# Nanobody variants against 7,8-dihydroneopterin aldolase

A binder at this site has to cover small hydrophobic patches while accommodating both positive and negative charges. The target is 7,8-dihydroneopterin aldolase from Sporomusaceae, and the surface in question is mostly helical, with acidic and basic side chains set among aliphatic and aromatic ones.

Target sequence: MDSIRLQNMIFFGYHGALEAEQQIGQRFMLDAVLYLDLKSAGQSDDLRDTVNYADVYSVIKELVENRRFNLLEGLAEAIAQKILADFFIDKIDIVIRKPSAPVAGIFDYVEISITREKRK

Starting nanobody (VHH): EVQLVESGGGLVQPGGSLRLSCAASGFDFGYYDMHWVRQAPGKGLEWIGRISLVGLLFYAPSLKSLVTISRDNSKNTLYLQMNSLRAEDTATYYCVRESFEGGEFILDHWGQGTTVTVSS

Every structure here is modelled, and every verdict on binding is a prediction from that model rather than a measurement. Residues are numbered sequentially along each chain, not by an antibody scheme. All substitutions are in the binder, and each mutant is built on the best design so far.

1. Gly103→Tyr adds a large ring at a CDR3 position whose backbone hydrogen-bonds to target Gln81. Our model suggests that the substitution hinders recognition of the target. The tyrosine rests against target Glu77, but the backbone bond is gone. Glycine may allow a loop shape that is worth more than the added packing, and it stays.

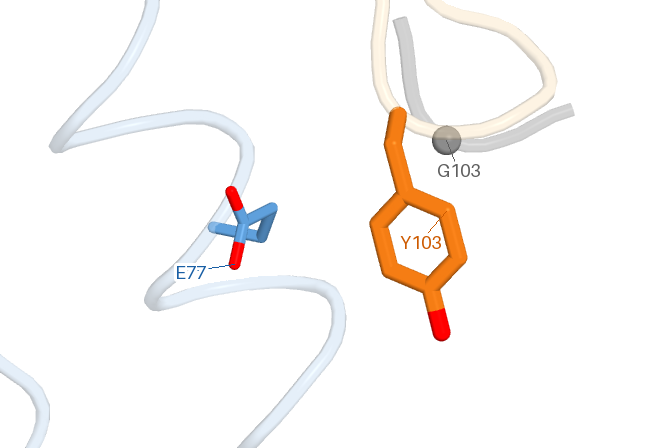
Gly103→Tyr beside target Glu77, with the old side chain gray, the new one orange and target residues blue. The close-ups each come from a single predicted structure, whose polar contacts are dashed; the text follows the consensus of the predictions, so the two can differ.

2. Asp33→Leu + Phe105→Tyr changes a CDR1 aspartate that pairs with target Lys82 near target Asp86, and a CDR3 ring lying on target Ala78, Gln81 and Lys82. Against the best design so far, this is predicted to be a poorer binder. Leu33 forms no salt bridge, while Tyr105 bonds to the backbone of target Ala78. The binder shifts, gaining CDR2 hydrogen bonds to target Glu62 but losing contacts at target Asn66, Arg67 and Ala85. The missing charge pair is a plausible cause, though neither substitution is tested alone.

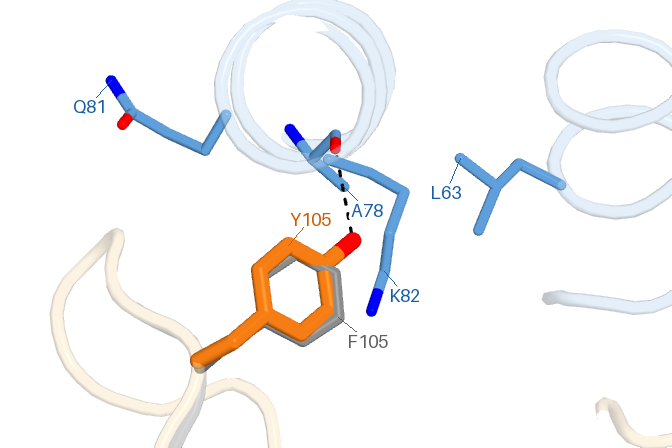
Phe105→Tyr with target Leu63, Ala78, Gln81 and Lys82.

3. Arg50→Pro removes a CDR2 arginine that forms a salt bridge with target Asp86 and bonds to the backbone of target Ala85, despite lying near the positive target Lys82. Once proline is introduced, the predicted interaction weakens sharply. The model finds no reliable placement for the binder. Proline can replace neither polar contact and may also distort the strand.

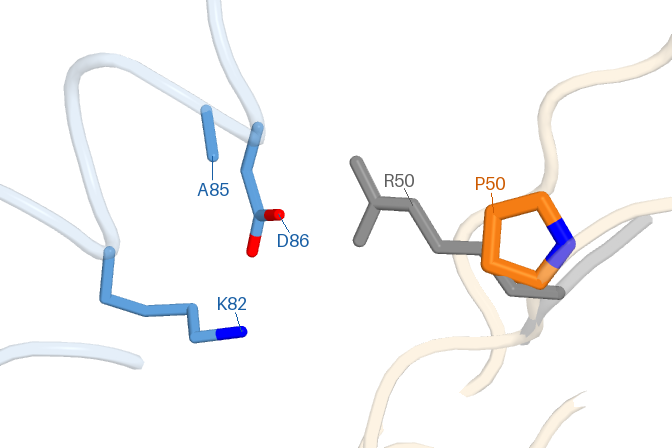
Arg50→Pro laid onto the earlier design's pose, with target Lys82, Ala85 and Asp86.

4. Tyr32→Phe takes the hydroxyl off a CDR1 ring that leans on target Arg67. The substitution leaves predicted affinity about the same. Phe32 has no consistent contact with the target, which suggests that this packing contributes little here. With no gain from the change, tyrosine is retained.

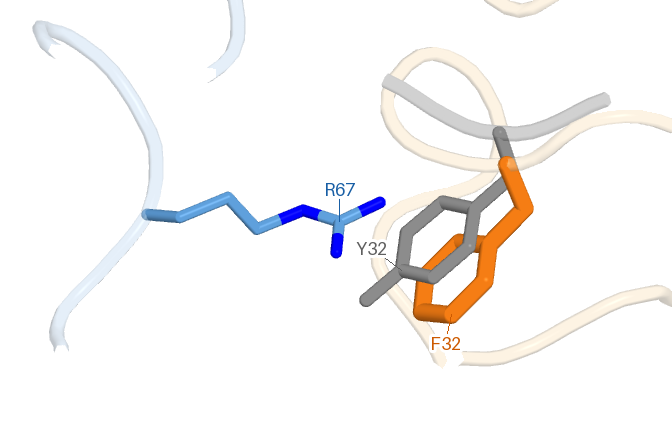
Tyr32→Phe beside target Arg67.

5. Arg50→Thr puts a short polar residue in place of the arginine that reaches target Ala85 and Asp86. Our model suggests that this severely hinders recognition, and it yields no trustworthy pose. Threonine generally suits a strand, so the loss of arginine's reach and charge is a likelier explanation than backbone strain.

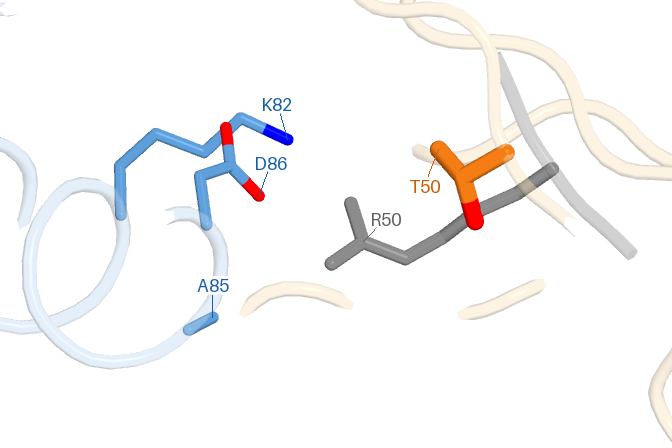
Arg50→Thr with target Lys82, Ala85 and Asp86.

6. Ser52→Glu lengthens and charges a CDR2 residue that only grazes target Asp86. The mutant is predicted to bind less well than the best design so far. The new carboxylate sits close to that of Asp86, and the two probably repel. Binder Tyr31 also loses its backbone bond to target Arg67, and binder Val54 comes away from target Val59.

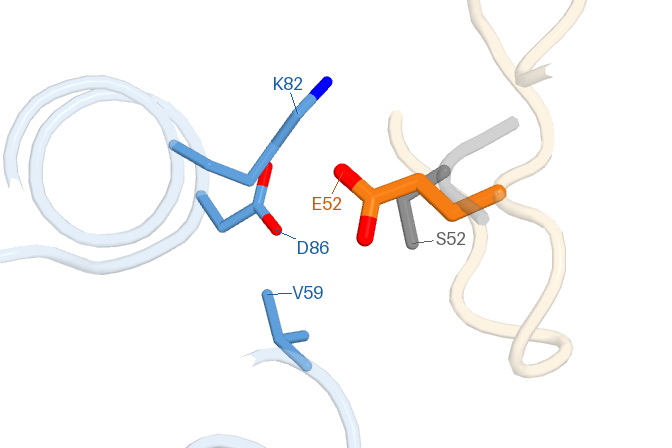
Ser52→Glu with target Val59, Lys82 and Asp86.

7. Tyr31→Gln replaces a CDR1 residue that packs against and hydrogen-bonds to target Asn66, while its backbone bonds to target Arg67. With glutamine in place, the modelled interaction persists essentially unaltered. The packing and backbone bond survive, so the ring and the hydrogen bond to Asn66 appear dispensable. The starting design remains the best so far.

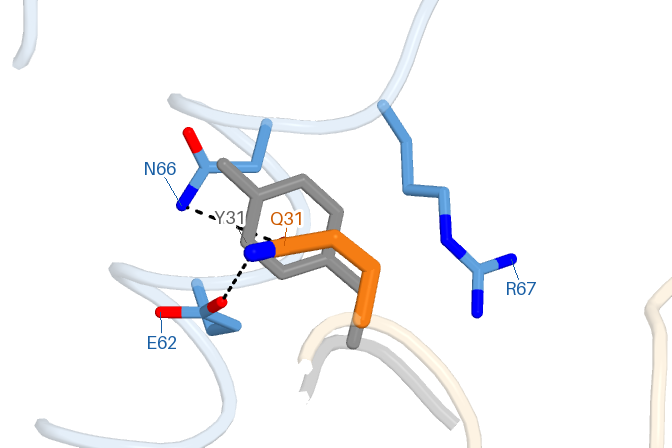
Tyr31→Gln with target Glu62, Asn66 and Arg67.

8. Gly30→Thr + Tyr31→Phe alters a glycine with no lasting target contact and the tyrosine that engages target Asn66 and Arg67. The pair compromises predicted affinity. Thr30 brushes target Glu62, and Phe31 keeps the same contacts that glutamine does. Since mutant 7 gives up the Asn66 hydrogen bond at no evident cost, lost flexibility at position 30 is a possible cause, but it is not isolated.

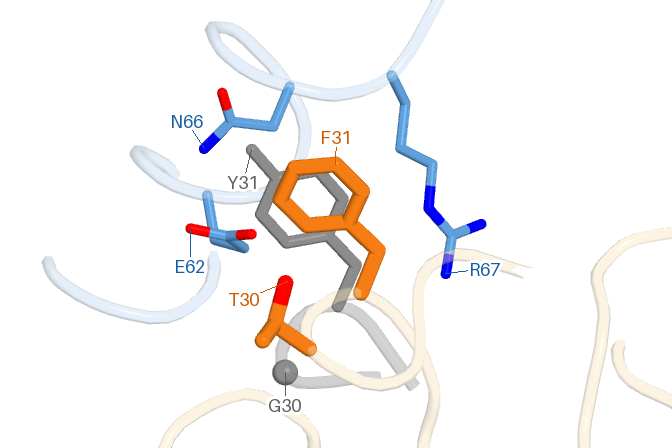
Gly30→Thr + Tyr31→Phe with target Glu62, Asn66 and Arg67.

9. Gly30→Asn + Phe58→Tyr changes the same noncontacting glycine and a CDR2 ring that rests on target Asp86. Our model suggests that together they greatly hinder recognition. Asn30 finds no steady partner, while Tyr58 keeps the packing and adds a bond to the Asp86 backbone. These contacts do not explain the result. Both mutants lacking Gly30 lose ground, though each carries a second substitution.

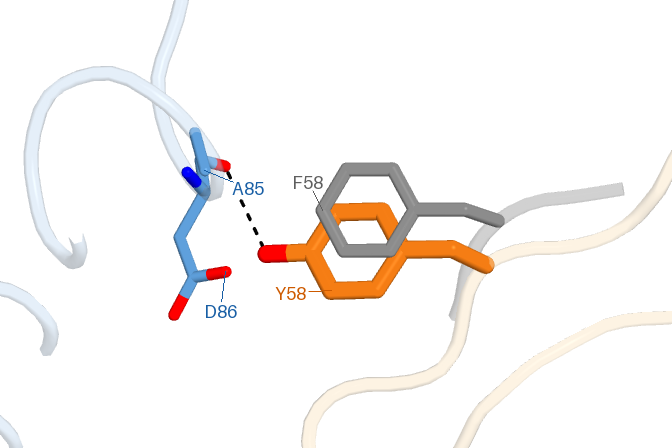
Phe58→Tyr with target Ala85 and Asp86.

10. Arg50→Tyr sets a large neutral ring where arginine bonds to target Ala85 and Asp86. Against the best design so far, it is predicted to make a far poorer binder. No dependable pose emerges. Bulk and a hydroxyl apparently cannot stand in for a flexible, positively charged side chain.

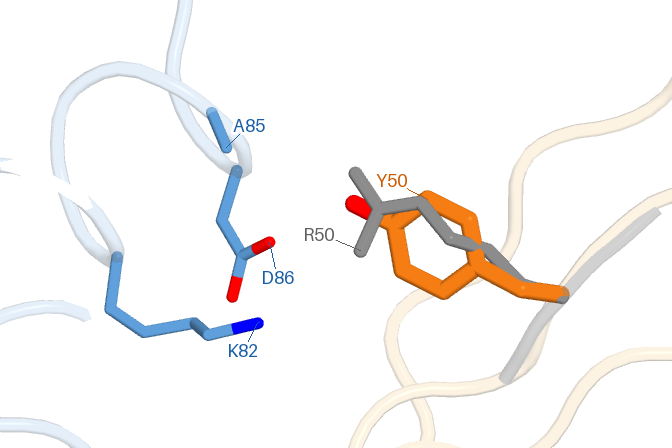
Arg50→Tyr laid onto the earlier design's pose, with target Lys82, Ala85 and Asp86.

11. Val54→Thr exchanges a methyl for a hydroxyl on a CDR2 residue that touches target Ser58 and Val59. Once it is introduced, the predicted interaction strengthens. The binder repositions so that Thr54 bonds to target Glu62 through both side chain and backbone, and lies against Glu62 and Asn66. Binder Asp33 gains a salt bridge to target Arg67 and trades one acidic neighbour, target Asp86, for Glu62. The new polar contacts seem to outweigh the packing and backbone bond lost by binder Tyr31. Thr54 is carried forward.

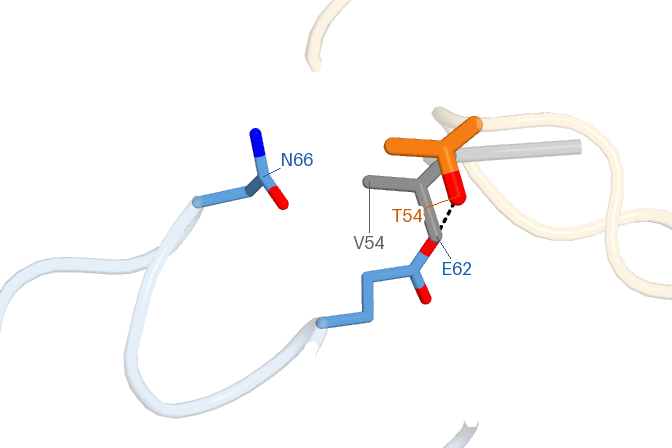
Val54→Thr with target Glu62 and Asn66, the old binder laid onto the new pose.

12. Arg50→Asp + Phe105→Lys reverses the charge facing target Asp86 and replaces the ring covering target Ala78, Gln81 and Lys82. The combination severely compromises predicted affinity, leaving the binder's placement uncertain. In the earlier pose, acid would face acid at Asp86 and base would face base at Lys82, so either substitution could be responsible.

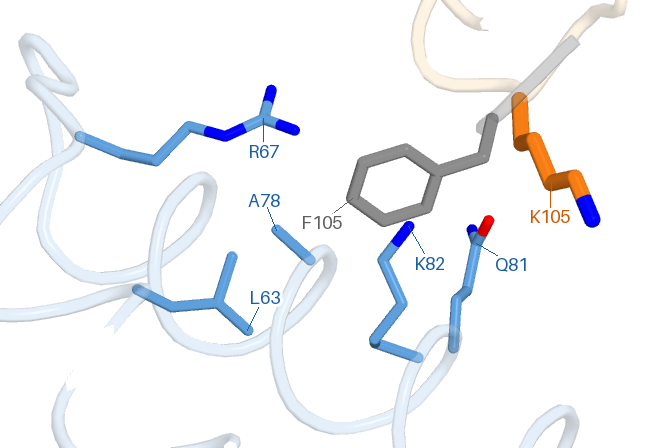
Phe105→Lys laid onto the earlier design's pose, with target Leu63, Arg67, Ala78, Gln81 and Lys82.

13. Thr54→Ser + Glu104→Gln trims the threonine that meets target Glu62 and Asn66, and neutralizes a CDR3 residue that skims target Gln81. Our model suggests that the pair hinders recognition. Ser54 keeps both bonds to Glu62 but no longer packs against Asn66, and Gln104 remains peripheral. The missing methyl may matter, although the change in charge cannot be excluded.

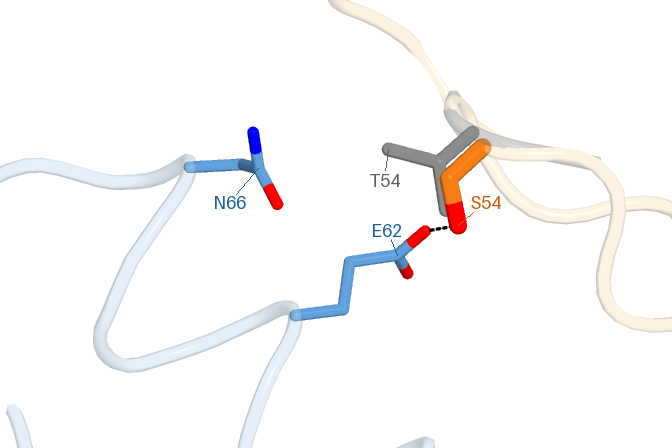
Thr54→Ser with target Glu62 and Asn66.

14. Phe105→Glu puts an acid in place of the ring on target Ala78, Gln81 and Lys82. The mutant is predicted to bind far less well than the best design so far, and the model cannot settle on a pose. Although Lys82 offers an opposite charge, this patch probably needs a broad nonpolar face, and burying a carboxylate there would be costly.

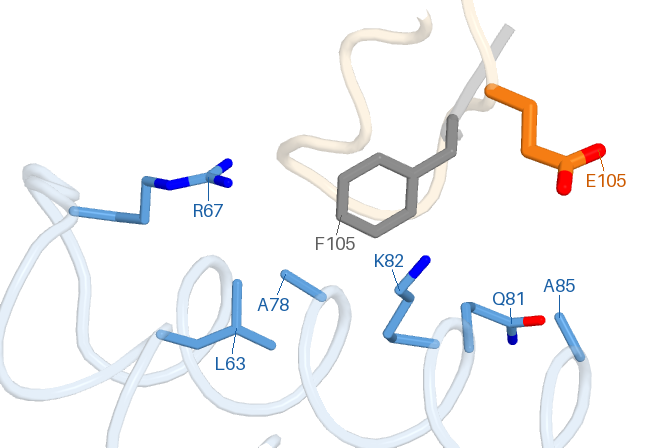
Phe105→Glu with target Leu63, Arg67, Ala78, Gln81, Lys82 and Ala85.

15. Phe105→Trp enlarges that same ring over target Ala78, Gln81 and Lys82. With tryptophan introduced, the modelled interaction strengthens. The indole keeps those contacts, extends to target Leu63 and Arg67, and hydrogen-bonds to the Ala78 backbone. Binder Tyr31 also regains its backbone bond to Arg67. Fuller coverage and a well-placed donor probably account for the gain, and Trp105 joins Thr54 in the best design so far.

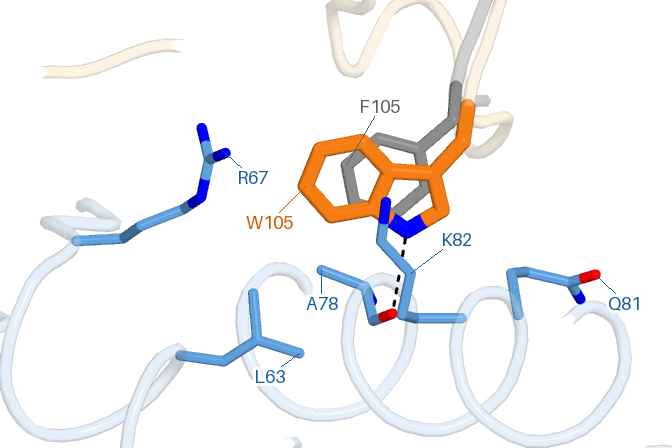
Phe105→Trp with target Leu63, Arg67, Ala78, Gln81 and Lys82.

16. Thr54→Val + Ser99→Asp restores valine where threonine engages target Glu62 and Asn66, and adds an acid at a CDR3 position with no regular target contact. The pair boosts predicted affinity. Val54 returns to target Ser58 and Val59, and Asp99 takes over the salt bridge to target Arg67 from binder Asp33. Binder Tyr31 and Tyr32 again lie against target Asn66 and Arg67, respectively. Because threonine outranks valine in mutant 11, Asp99 is a plausible contributor, but the background differs and it is not tested alone. Both substitutions are kept.

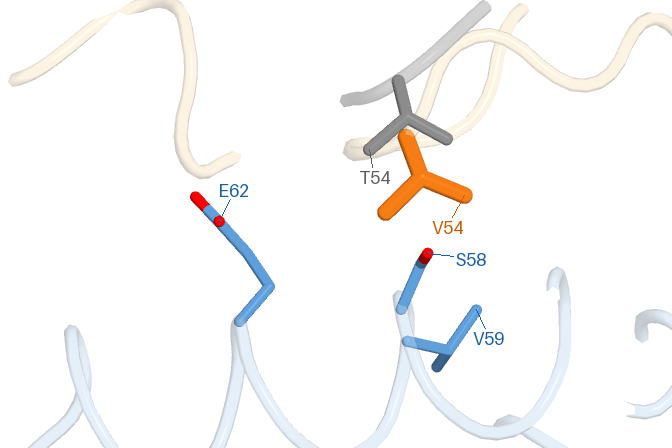
Thr54→Val with target Ser58, Val59 and Glu62, the old binder laid onto the new pose.

17. Asp99→Ser + Trp105→Tyr removes the acid paired with target Arg67 and shrinks the ring spanning target Leu63, Arg67, Ala78, Gln81 and Lys82. Our model suggests that this hinders recognition. Ser99 has no stable partner, and Tyr105 preserves the bond to the Ala78 backbone but falls short of Leu63 and Arg67. Both substitutions reduce contact with Arg67, so they may share the cost.

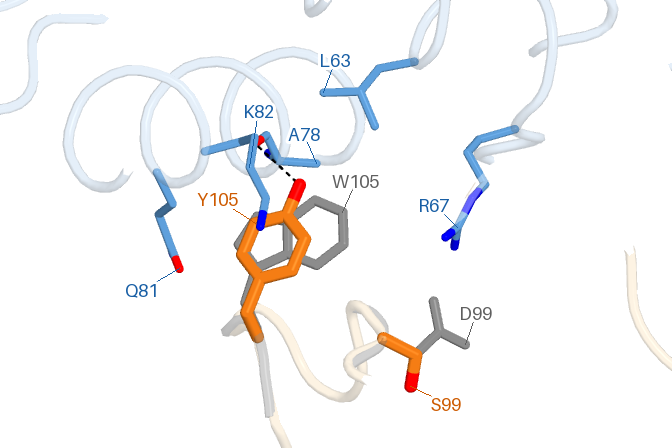
Asp99→Ser + Trp105→Tyr with target Leu63, Arg67, Ala78, Gln81 and Lys82.

18. Tyr32→Phe + Arg50→Ser alters the ring on target Arg67 and shortens the residue bonded to target Ala85 and Asp86. Against the best design so far, the result is predicted to be a poorer binder. Phe32 stays on Arg67, whereas Ser50 makes no sustained contact. Given the neutral result of mutant 4, losing arginine is the likelier cause. The penalty is smaller than in the other Arg50 mutants, perhaps because Asp99 and Trp105 now help hold the binder in place.

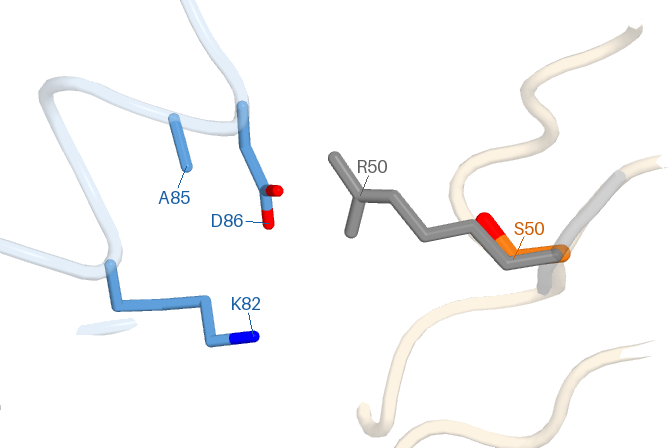
Arg50→Ser with target Lys82, Ala85 and Asp86.

19. Leu53→Lys + Asp99→Ser puts a positive charge at a CDR2 position resting on target Glu62 and removes the acid paired with target Arg67. The combination badly compromises predicted affinity. In a shifted pose, Lys53 forms no salt bridge with Glu62, instead bonding to the backbone of target Asn66 and lying against Arg67. Binder Asp33 picks up Arg67, but binder Tyr31 and Tyr32 lose their packing. Adding a base while removing an acid near Arg67 may be what disrupts the fit, though the two effects cannot be separated.

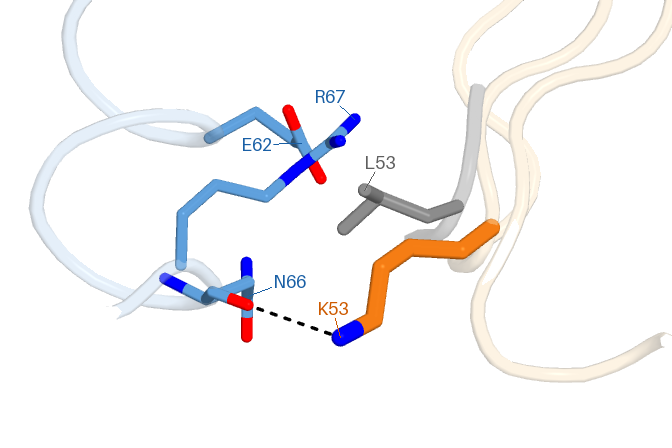
Leu53→Lys with target Glu62, Asn66 and Arg67, the old binder laid onto the new pose.

The best design overall is mutant 16, which differs from the start by Ser99→Asp + Phe105→Trp. It is predicted to bind far better than the starting nanobody, and its interface is modelled with confidence.

Final sequence: EVQLVESGGGLVQPGGSLRLSCAASGFDFGYYDMHWVRQAPGKGLEWIGRISLVGLLFYAPSLKSLVTISRDNSKNTLYLQMNSLRAEDTATYYCVREDFEGGEWILDHWGQGTTVTVSS

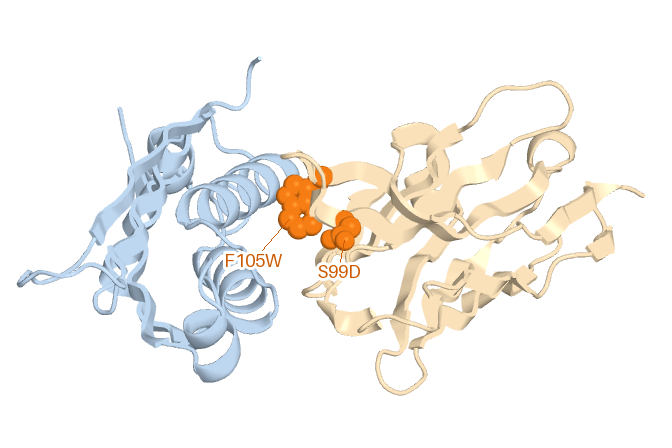
The final complex, with the target pale blue, the binder pale orange and the side chains that differ from the start as orange spheres.

The predictions favor a binder that pairs the target's charges and places a large aromatic residue on its helical surface. Binder position 50 needs arginine to reach target Asp86 and the Ala85 backbone, and every mutant that replaces it ranks lower. Position 105 does best with tryptophan, which stretches from target Leu63 to Lys82 and bonds to the Ala78 backbone. In the favored design, binder Asp33 and Glu98 meet target Lys82, while binder Asp99 meets target Arg67.

Around these, the predictions favor glycine at binder position 103 and, less certainly, at 30. Position 54 accepts valine or threonine, with different poses, while glutamine at 31 and phenylalanine at 32 are each tolerated. Binder Leu53, Leu56, Phe58 and Phe100 supply further packing, though none is varied alone. The changes to avoid are a charge at 105, an acid at 52 beside target Asp86 and, with less certainty, lysine at 53 or the loss of the acids at 33 and 99.